Side-chain replacements in a nanobody modelled against a bacterial activator domain

The surface this nanobody covers is formed by several helices and their neighbouring loops, and it mixes exposed hydrophobic groups with acidic and amide side chains. It belongs to a bacterial transcriptional activator domain-containing protein from Kitasatospora indigofera, and the sequence shown may be one domain of that protein. Every structure and every statement about binding here rests on computation, not on experiment.

Target: MTCNDANFEHLAERGLPQGAAGVLDLEAALRLVRGKPFDGDAGAHTWAAPLVQTMNTKIVTVAHTIAFQRIQDEVLDIDAARHAISTGLDVEPAAEVLYRDWMRVEHRAGNPVALRQFIAQVRQMAAEMGFDDVQDKTEQLIQQLTTSRGTAKLR

Starting nanobody: QVQLQESGGGLVQPGGSLRLSCAASGSVSSRNVMGWYRQTPGNQRELVATISSFGTTRYADSLKGRFTISRENAENTVYLQMNSLKPEDTAIYYCKYWYISRGPGIDSYWGQGTQVTVSS

Here is the predicted structure of the unmutated complex.
């Protein structure tokens, strides 16, 4: 475990249970991830692969938690939410939870073009991974976000 | 544009091992997923394993524990270590490279495939 890995885990452990109060710790944790893969020179070691997978899962969890809290804020900091989600997707491009977070950010921000683009992207990602469909939760969110807006606008 | 060069396929006895490799060249992205898919006659291609440029792995449930995906420091080369091979692992194995741009598109590329034959 590197020094940055230990610092990340400390900030994540402190921030995750605190809800909105923990977001600054979580954003600081994500700054340790930005710009470099964790699997640099250690990524070729087969015995290290479970540790890398565990760390990457934690990074996705942190990104999702930031996005979840930012989406619930009275004033949505769109850039902070997008940044956290993007960092998590750099680590795990197949993390549908982060696509769902991104759809929620763009929907709340009133960006229907961006919302439709991310819906198309998550469907394409699922196809590229060889999945039959997006997860049920993702499909349910797509229906929720597109049905009521489309109907309401016509009235 | 990305080109993929696969190697490592061949004939092996049951219980044996093979290591496939796939080198990506051209306009490679820092945010990408590489992986291996396989196809038997009359069936669709199925996922074997993927690995992101950050080392996040995913395996088909039925293959967990026997196959290991990895990538080298250059991030442009991916390997599939296949152990304890069985006749049902006989297939054409395809390398795939894809990435998500920050815009709406996903670009993807397939290799030509390499035959793996496990003969009892």
């Amino acid at each position: 475990m590197t020094c940055n890995d230990a610092n990340f885990e400390h900030l994540a452990e402190r921030g995750l249970p605190q809800g909105a109060a923990g977001v600054l710790d979580l954003e600081a944790a994500l700054r340790l991830v930005r710009g470099k893969p964790f699997d640099g020179d250690a990524g070729a070691h087969t015995w290290a692969a479970p540790l890398v997978q565990t760390m990457n899962t934690k990074i996705v969890t942190v990104a999702h938690t930031i996005a979840f809290q930012r989406i619930q804020d009275e004033v949505l900091d769109i850039d902070a939410a997008r940044h956290a989600i993007s960092t998590g997707l750099d680590v795990e491009p197949a993390a549908e939870v982060l696509y769902r977070d991104w759809m929620r950010v763009e929907h709340r921000a009133g960006n229907p073009v961006a919302l439709r683009q991310f819906i198309a992207q998550v469907r394409q990602m699922a196809a590229e991974m060889g999945f039959d469909d997006v997860q049920d939760k993702t499909e349910q969110l797509i229906q929720q976000l597109t049905t009521s807006r489309g109907t309401a606008k016509l009235r | 544009q990305v080109q993929l060069q696969e190697s490592g396929g061949g004939l092996v006895q049951p219980g044996g091992s093979l290591r496939l490799s796939c080198a990506a060249s051209g306009s490679v992205s820092s945010r990408n997923v590489m992986g291996w898919y396989r196809q038997t006659p009359g069936n669709q291609r199925e996922l074997v394993a993927t690995i992101s440029s950050f080392g996040t792995t995913r395996y088909a449930d039925s293959l967990k524990g026997r196959f290991t995906i990895s990538r080298e420091n250059a991030e442009n080369t991916v390997y599939l270590q296949m152990n304890s091979l069985k006749p049902e692992d006989t297939a054409i194995y395809y390398c795939k490279y894809w990435y998500i741009s920050r815009g709406p598109g996903i670009d993807s590329y397939w290799g030509q495939g390499t035959q793996v034959t496990v003969s009892s």

Residues are numbered sequentially along each chain, not by an antibody scheme. Each round makes one replacement in the current lead, the best design so far, beginning with the starting nanobody.

Round 1 changes phenylalanine 54 to valine in CDR2, where the ring rests against target Lys36, Pro37, Asp90 and Val91. Scoring against the target places the variant below the current lead. Valine keeps the backbone hydrogen bond to target Asn56 but packs only against that residue and Val91. The pose shifts, and binder Arg31, Ser52 and Thr56 each lose a hydrogen bond, although Thr56 gains another. Valine is probably too small to span this patch.

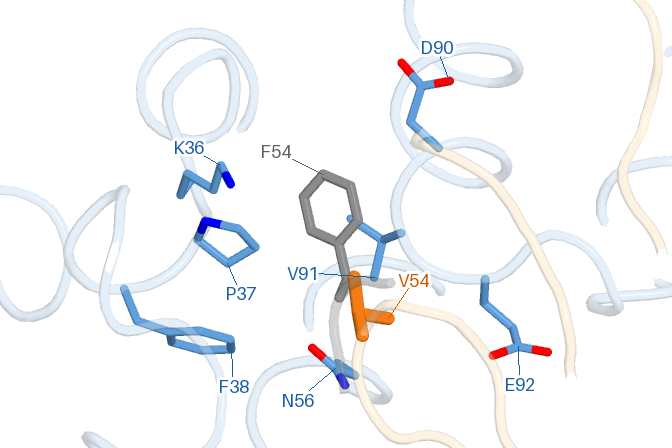
Phenylalanine 54 to valine near target Lys36, Pro37, Asp90 and Val91, with the old side chain gray, the new one orange and target residues blue. Each close-up shows one of several predicted models, with close polar atoms joined by dashes; only those that persist from model to model count as bonds in the text.

Round 2 changes threonine 56 to leucine. This CDR2 threonine hydrogen-bonds to target Asn56 and the Val91 backbone, and lies against Glu92. With leucine, the modelled complex seems about as tightly bound, and the lead stands. Leucine gives up both bonds but packs against target Gln53 and Glu92, so nonpolar contact may offset the polar loss.

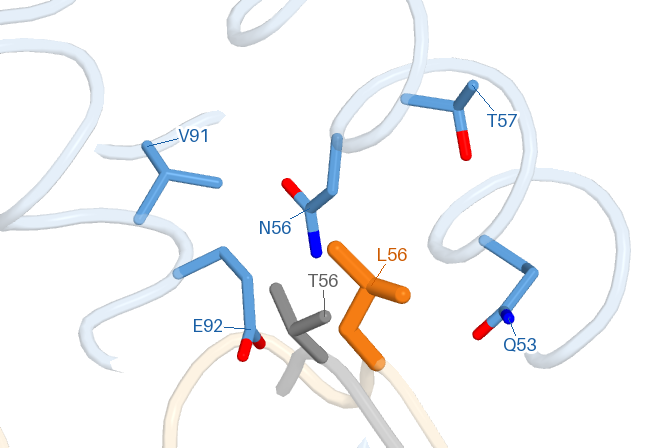
Threonine 56 to leucine near target Gln53, Asn56, Val91 and Glu92.

Round 3 changes isoleucine 106 to glutamate in CDR3. The isoleucine lies along a target helix, touching Gln121, Gln124, Met125 and Glu128. Relative to the current lead, the replacement is predicted to be detrimental to binding. No reliable bound arrangement emerges. A carboxylate would plausibly be a poor partner for the methionine and be repelled by Glu128.

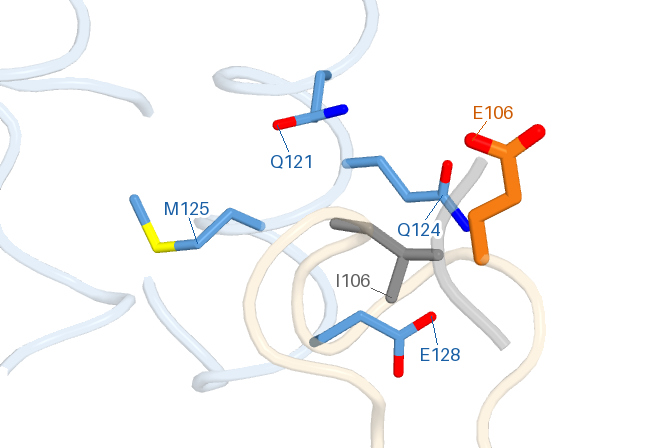
Isoleucine 106 to glutamate, overlaid on the earlier pose, near target Gln121, Gln124, Met125 and Glu128.

Round 4 changes glycine 103 to asparagine, at a CDR3 position that only grazes target Gln121. Our computational screen predicts that this greatly weakens binding. The variant cannot be placed with confidence. Glycine allows backbone angles that other residues find costly, and the loop may rely on that freedom.

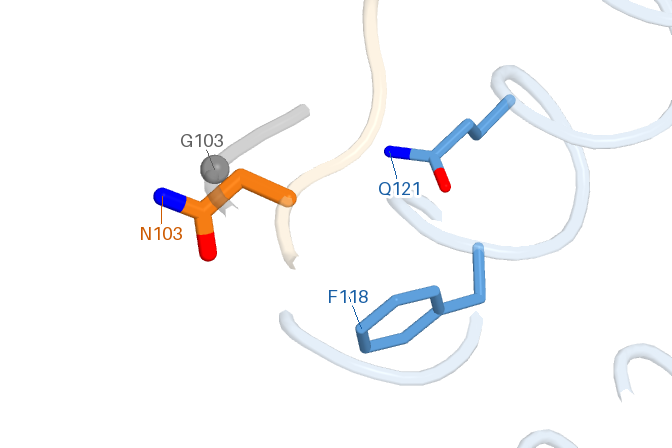
Glycine 103 to asparagine, overlaid on the earlier pose, near target Phe118 and Gln121.

Round 5 changes glycine 55 to valine in CDR2, where the glycine brushes target Val52, Gln53 and Asn56. Scoring puts this variant far below the current lead, and its position on the target is uncertain. A branched side chain may crowd the target helix or strain the CDR2 turn.

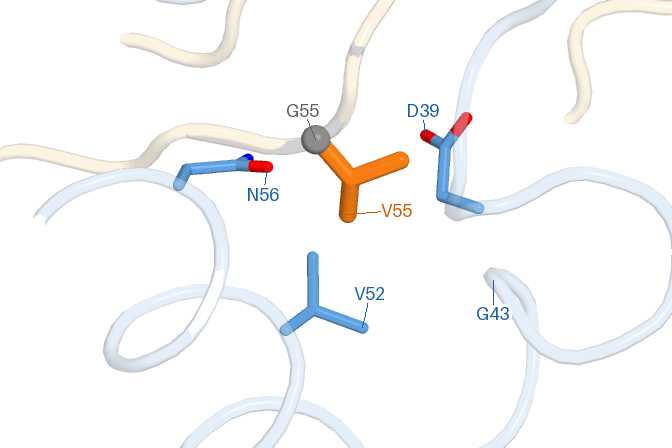
Glycine 55 to valine, overlaid on the earlier pose, near target Val52 and Asn56.

Round 6 changes arginine 102 to proline. This CDR3 arginine makes only glancing contact with target Ser86. With proline, predicted binding seems about as tight, and the lead is retained. Proline has no persistent partner. Binder Phe54 gains contact with target Arg34, while binder Lys96 and Pro104 lose some packing. The arginine apparently contributes little in this design.

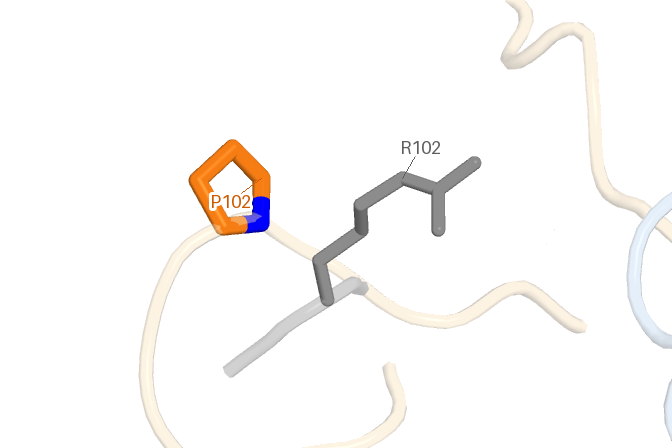
Arginine 102 to proline, with the old binder overlaid on the new pose and no target residue close enough to draw.

Round 7 changes threonine 56 to lysine, again removing the hydrogen-bond partner of target Asn56 and Val91. The replacement is expected to be highly detrimental to binding, and the model finds no dependable pose. Since leucine is tolerated, loss of the hydroxyl alone is an unlikely cause. A long, charged side chain may fit poorly here, despite the nearby target Glu92.

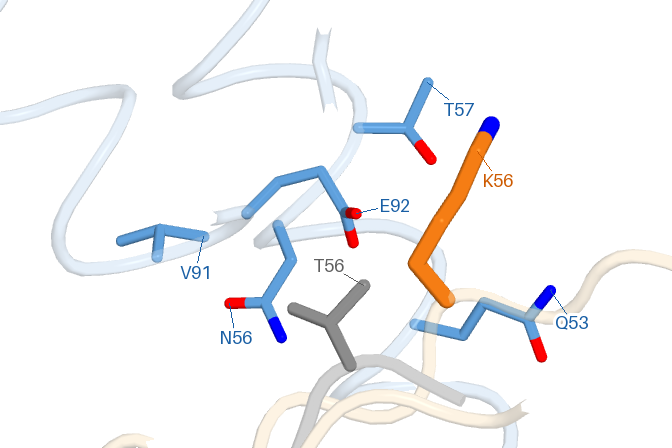
Threonine 56 to lysine near target Gln53, Asn56, Val91 and Glu92.

Round 8 changes glycine 55 to isoleucine, beside target Val52, Gln53 and Asn56. The screen predicts much weaker binding, with no trustworthy placement. Isoleucine and valine both branch next to the backbone, so the pair supports crowding or turn strain without distinguishing between them.

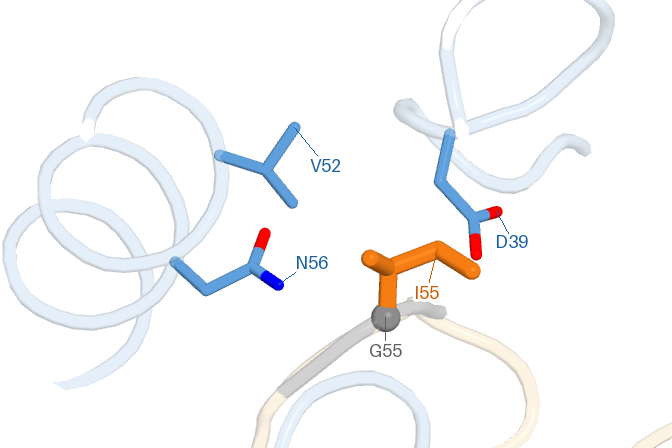
Glycine 55 to isoleucine, overlaid on the earlier pose, near target Asp39, Val52 and Asn56.

Round 9 changes serine 101 to arginine in CDR3, where the serine scarcely reaches target Gln121. Scoring places the variant above the current lead, and Arg101 is carried forward. The arginine forms no lasting contact with the target, and binder Arg31 loses its hydrogen bond to target Ser86. The contacts do not explain the gain.

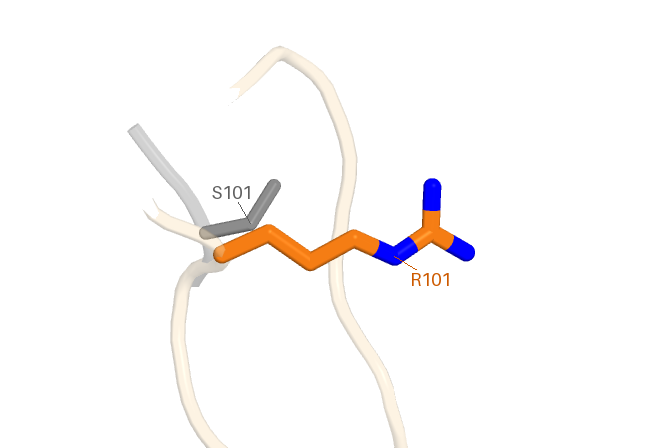
Serine 101 to arginine, with no target residue close enough to draw.

Round 10 changes threonine 57 to phenylalanine. This CDR2 threonine hydrogen-bonds to target Gln53. With phenylalanine, the modelled complex seems more tightly bound, and the variant becomes the current lead. The backbone hydrogen-bonds to Gln53 while the ring settles against target Ala49 and Gln53, and binder Phe54 trades target Pro37 for Arg34. The ring probably helps by covering helix surface that threonine cannot reach.

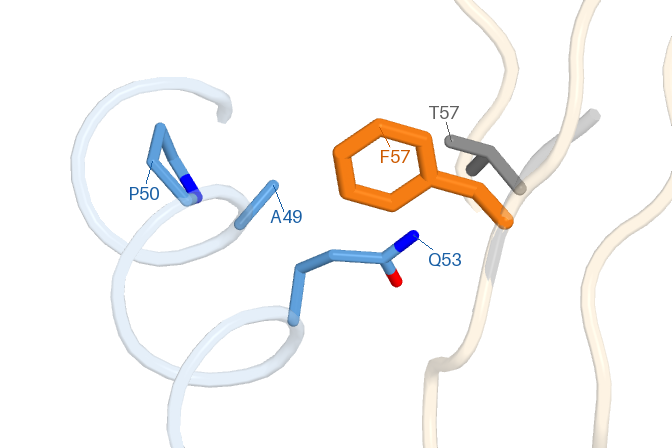
Threonine 57 to phenylalanine near target Ala49, Pro50 and Gln53.

Round 11 changes proline 104 to threonine, at a CDR3 position resting on target Gln117. This is predicted to be detrimental to binding relative to the current lead. Threonine still touches Gln117, so the local contact offers no explanation. Proline may instead help by holding the loop in shape.

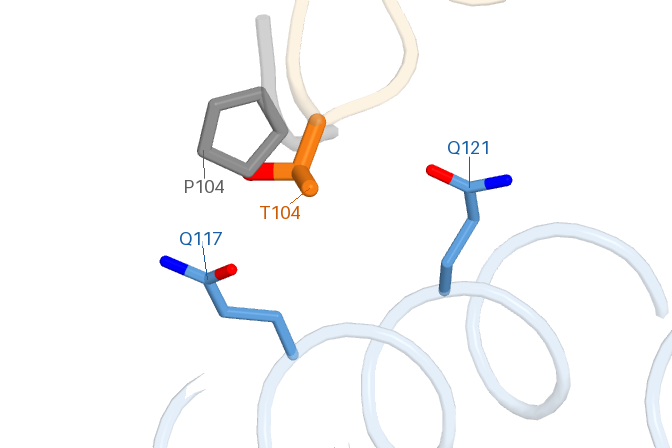
Proline 104 to threonine near target Gln117 and Gln121.

Round 12 changes lysine 96 to serine at the base of CDR3. The lysine forms a salt bridge with target Glu128, packs against it and hydrogen-bonds to its backbone. In our screen, the replacement is predicted to weaken binding. Serine makes no consistent target contact, presumably because it has neither the reach nor the charge to engage the glutamate.

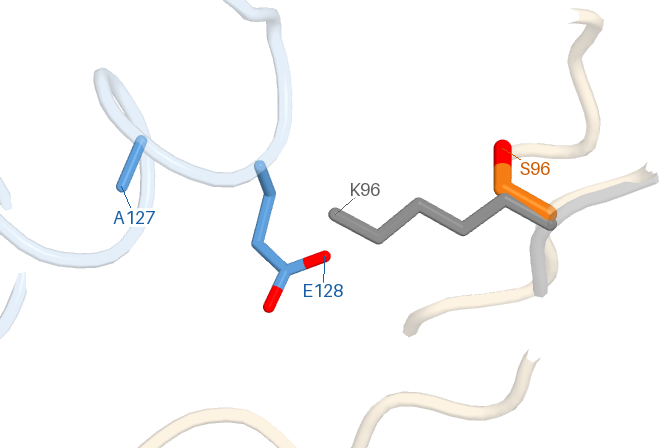
Lysine 96 to serine near target Ala127 and Glu128.

Round 13 changes valine 33 to threonine in CDR1, where the valine sits against target Pro93. Scoring ranks the variant far below the current lead. Threonine still meets Pro93, but the pose moves. Binder Tyr37 loses its bond to the target Glu128 backbone and its packing on Met129, although other contacts form. Because the two side chains are similar in shape, the likely cause is a hydroxyl in nonpolar surroundings.

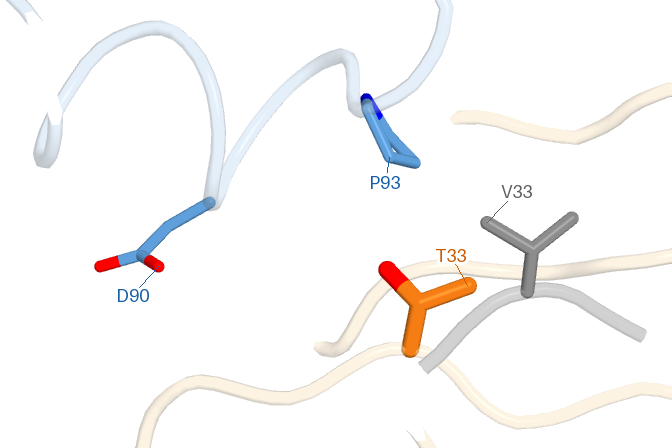
Valine 33 to threonine near target Asp90 and Pro93.

Round 14 changes valine 33 to leucine, at the same contact with target Pro93. With leucine, the computed complex seems more tightly bound, and this becomes the current lead. Leucine only lightly touches target Pro93 and Met129. Binder Arg31 gains hydrogen bonds to target Ser86 and packing on Leu89, while binder Tyr37, Lys96 and Trp98 each shed a contact. The benefit may be indirect, with a larger nonpolar residue adjusting how CDR1 sits.

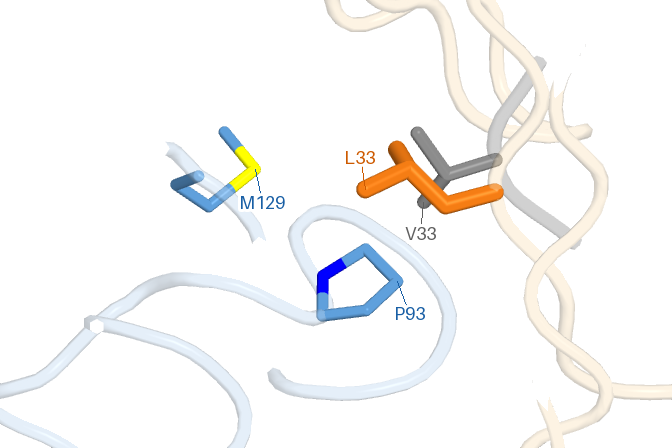
Valine 33 to leucine near target Pro93 and Met129.

Round 15 changes phenylalanine 57 to leucine, replacing the ring that covers target Ala49 and Gln53. The replacement is expected to be strongly detrimental to binding. The backbone bond to Gln53 survives but the packing disappears, suggesting that hydrophobicity is insufficient without the ring's reach or flat face.

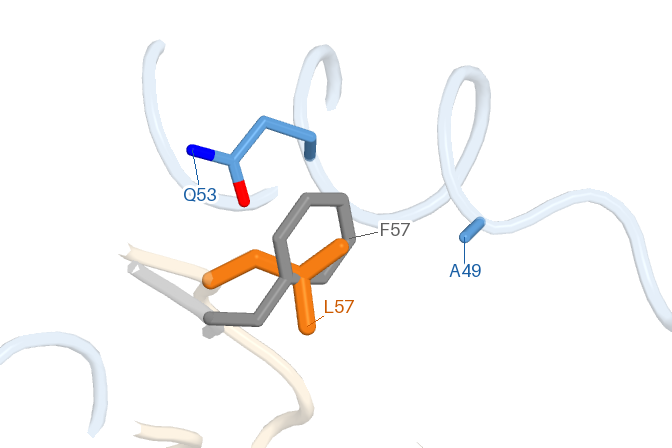
Phenylalanine 57 to leucine near target Ala49 and Gln53.

Round 16 changes isoleucine 106 to alanine. In the current lead, the isoleucine packs against target Gln121 and Met125, and its backbone bonds to Gln124. The screen predicts a large loss of binding, and no convincing pose is found. Alanine introduces no charge, so this result and the glutamate one together point to a need for nonpolar bulk.

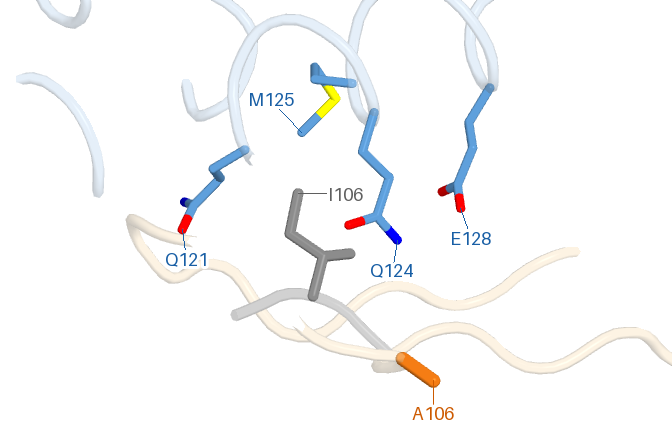
Isoleucine 106 to alanine, overlaid on the earlier pose, near target Gln121, Gln124, Met125 and Glu128.

Round 17 changes phenylalanine 57 to valine, opposite target Ala49 and Gln53. Scoring leaves the variant far below the current lead. As with leucine, only the backbone bond remains, and binder Arg31 also loses hold of target Ser86 and Leu89. Both aliphatic variants suggest that the ring's packing matters.

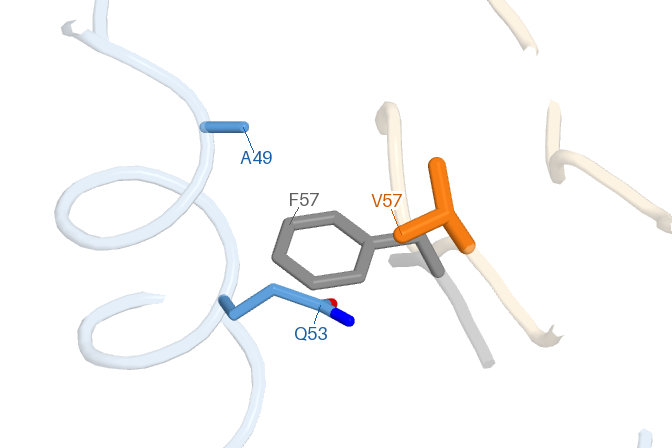
Phenylalanine 57 to valine near target Ala49 and Gln53.

Round 18 changes arginine 31 to isoleucine in CDR1. The arginine hydrogen-bonds to target Ser86, packs against Leu89 and Asp90, and forms a salt bridge with Asp90. With isoleucine, the modelled complex seems about as tightly bound, and the lead is unchanged. Isoleucine keeps only the packing on Asp90. Binder Leu47 and Arg102 gain contact with target Met129 and Ser86, respectively, while binder Phe54 and Ile106 lose some contacts. The arginine's polar bonds appear replaceable, perhaps because neighbours compensate.

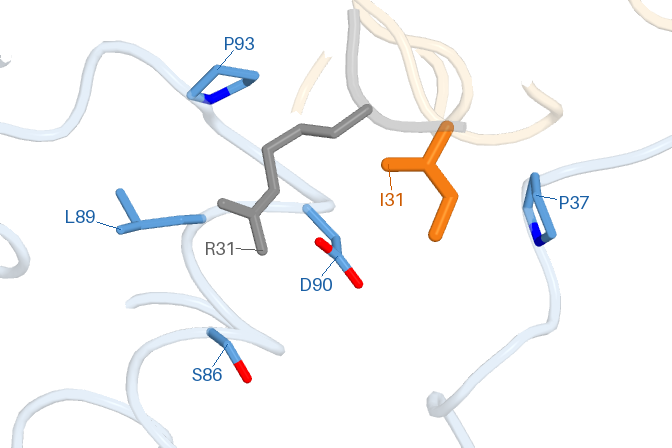
Arginine 31 to isoleucine near target Ser86, Leu89 and Asp90.

The best design overall is the round 14 variant, which combines serine 101 to arginine, threonine 57 to phenylalanine and valine 33 to leucine. It is predicted to bind far better than the starting nanobody, and its interface is modelled with confidence.

Final nanobody: QVQLQESGGGLVQPGGSLRLSCAASGSVSSRNLMGWYRQTPGNQRELVATISSFGTFRYADSLKGRFTISRENAENTVYLQMNSLKPEDTAIYYCKYWYIRRGPGIDSYWGQGTQVTVSS

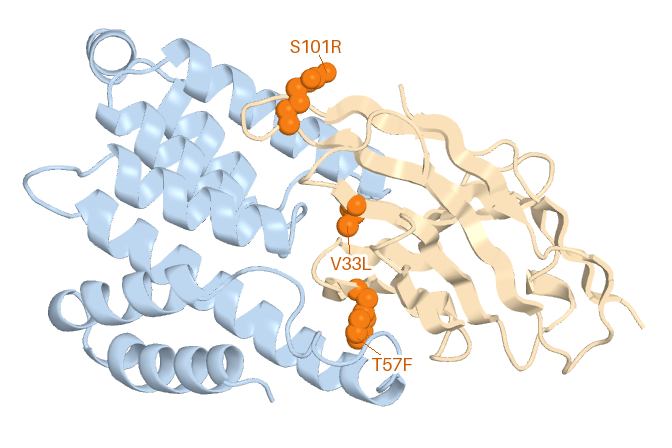
The whole final complex, with the target pale blue, the binder pale orange and side chains that differ from the start as orange spheres.

For this target, the predictions favor large nonpolar side chains at a few binder positions. These are an aromatic ring at 54 against the target's Val33 to Lys36 loop, Asp90 and Val91, another at 57 over target Ala49 and Gln53, isoleucine at 106 against target Gln121 and Met125, and leucine at 33 near target Pro93. They also favor a long positive side chain at 96 for target Glu128, and arginine at 101 for reasons that remain unclear. Binder Gly55, Gly103 and Pro104 are best retained, probably for loop shape or close fit.

Binder positions 31 and 102 each accept the nonpolar residue tried, as position 56 accepts leucine. The predictions argue against smaller aliphatic residues in place of either ring, a hydroxyl at 33, branched side chains at 55, lysine at 56, and a small or acidic residue at 106.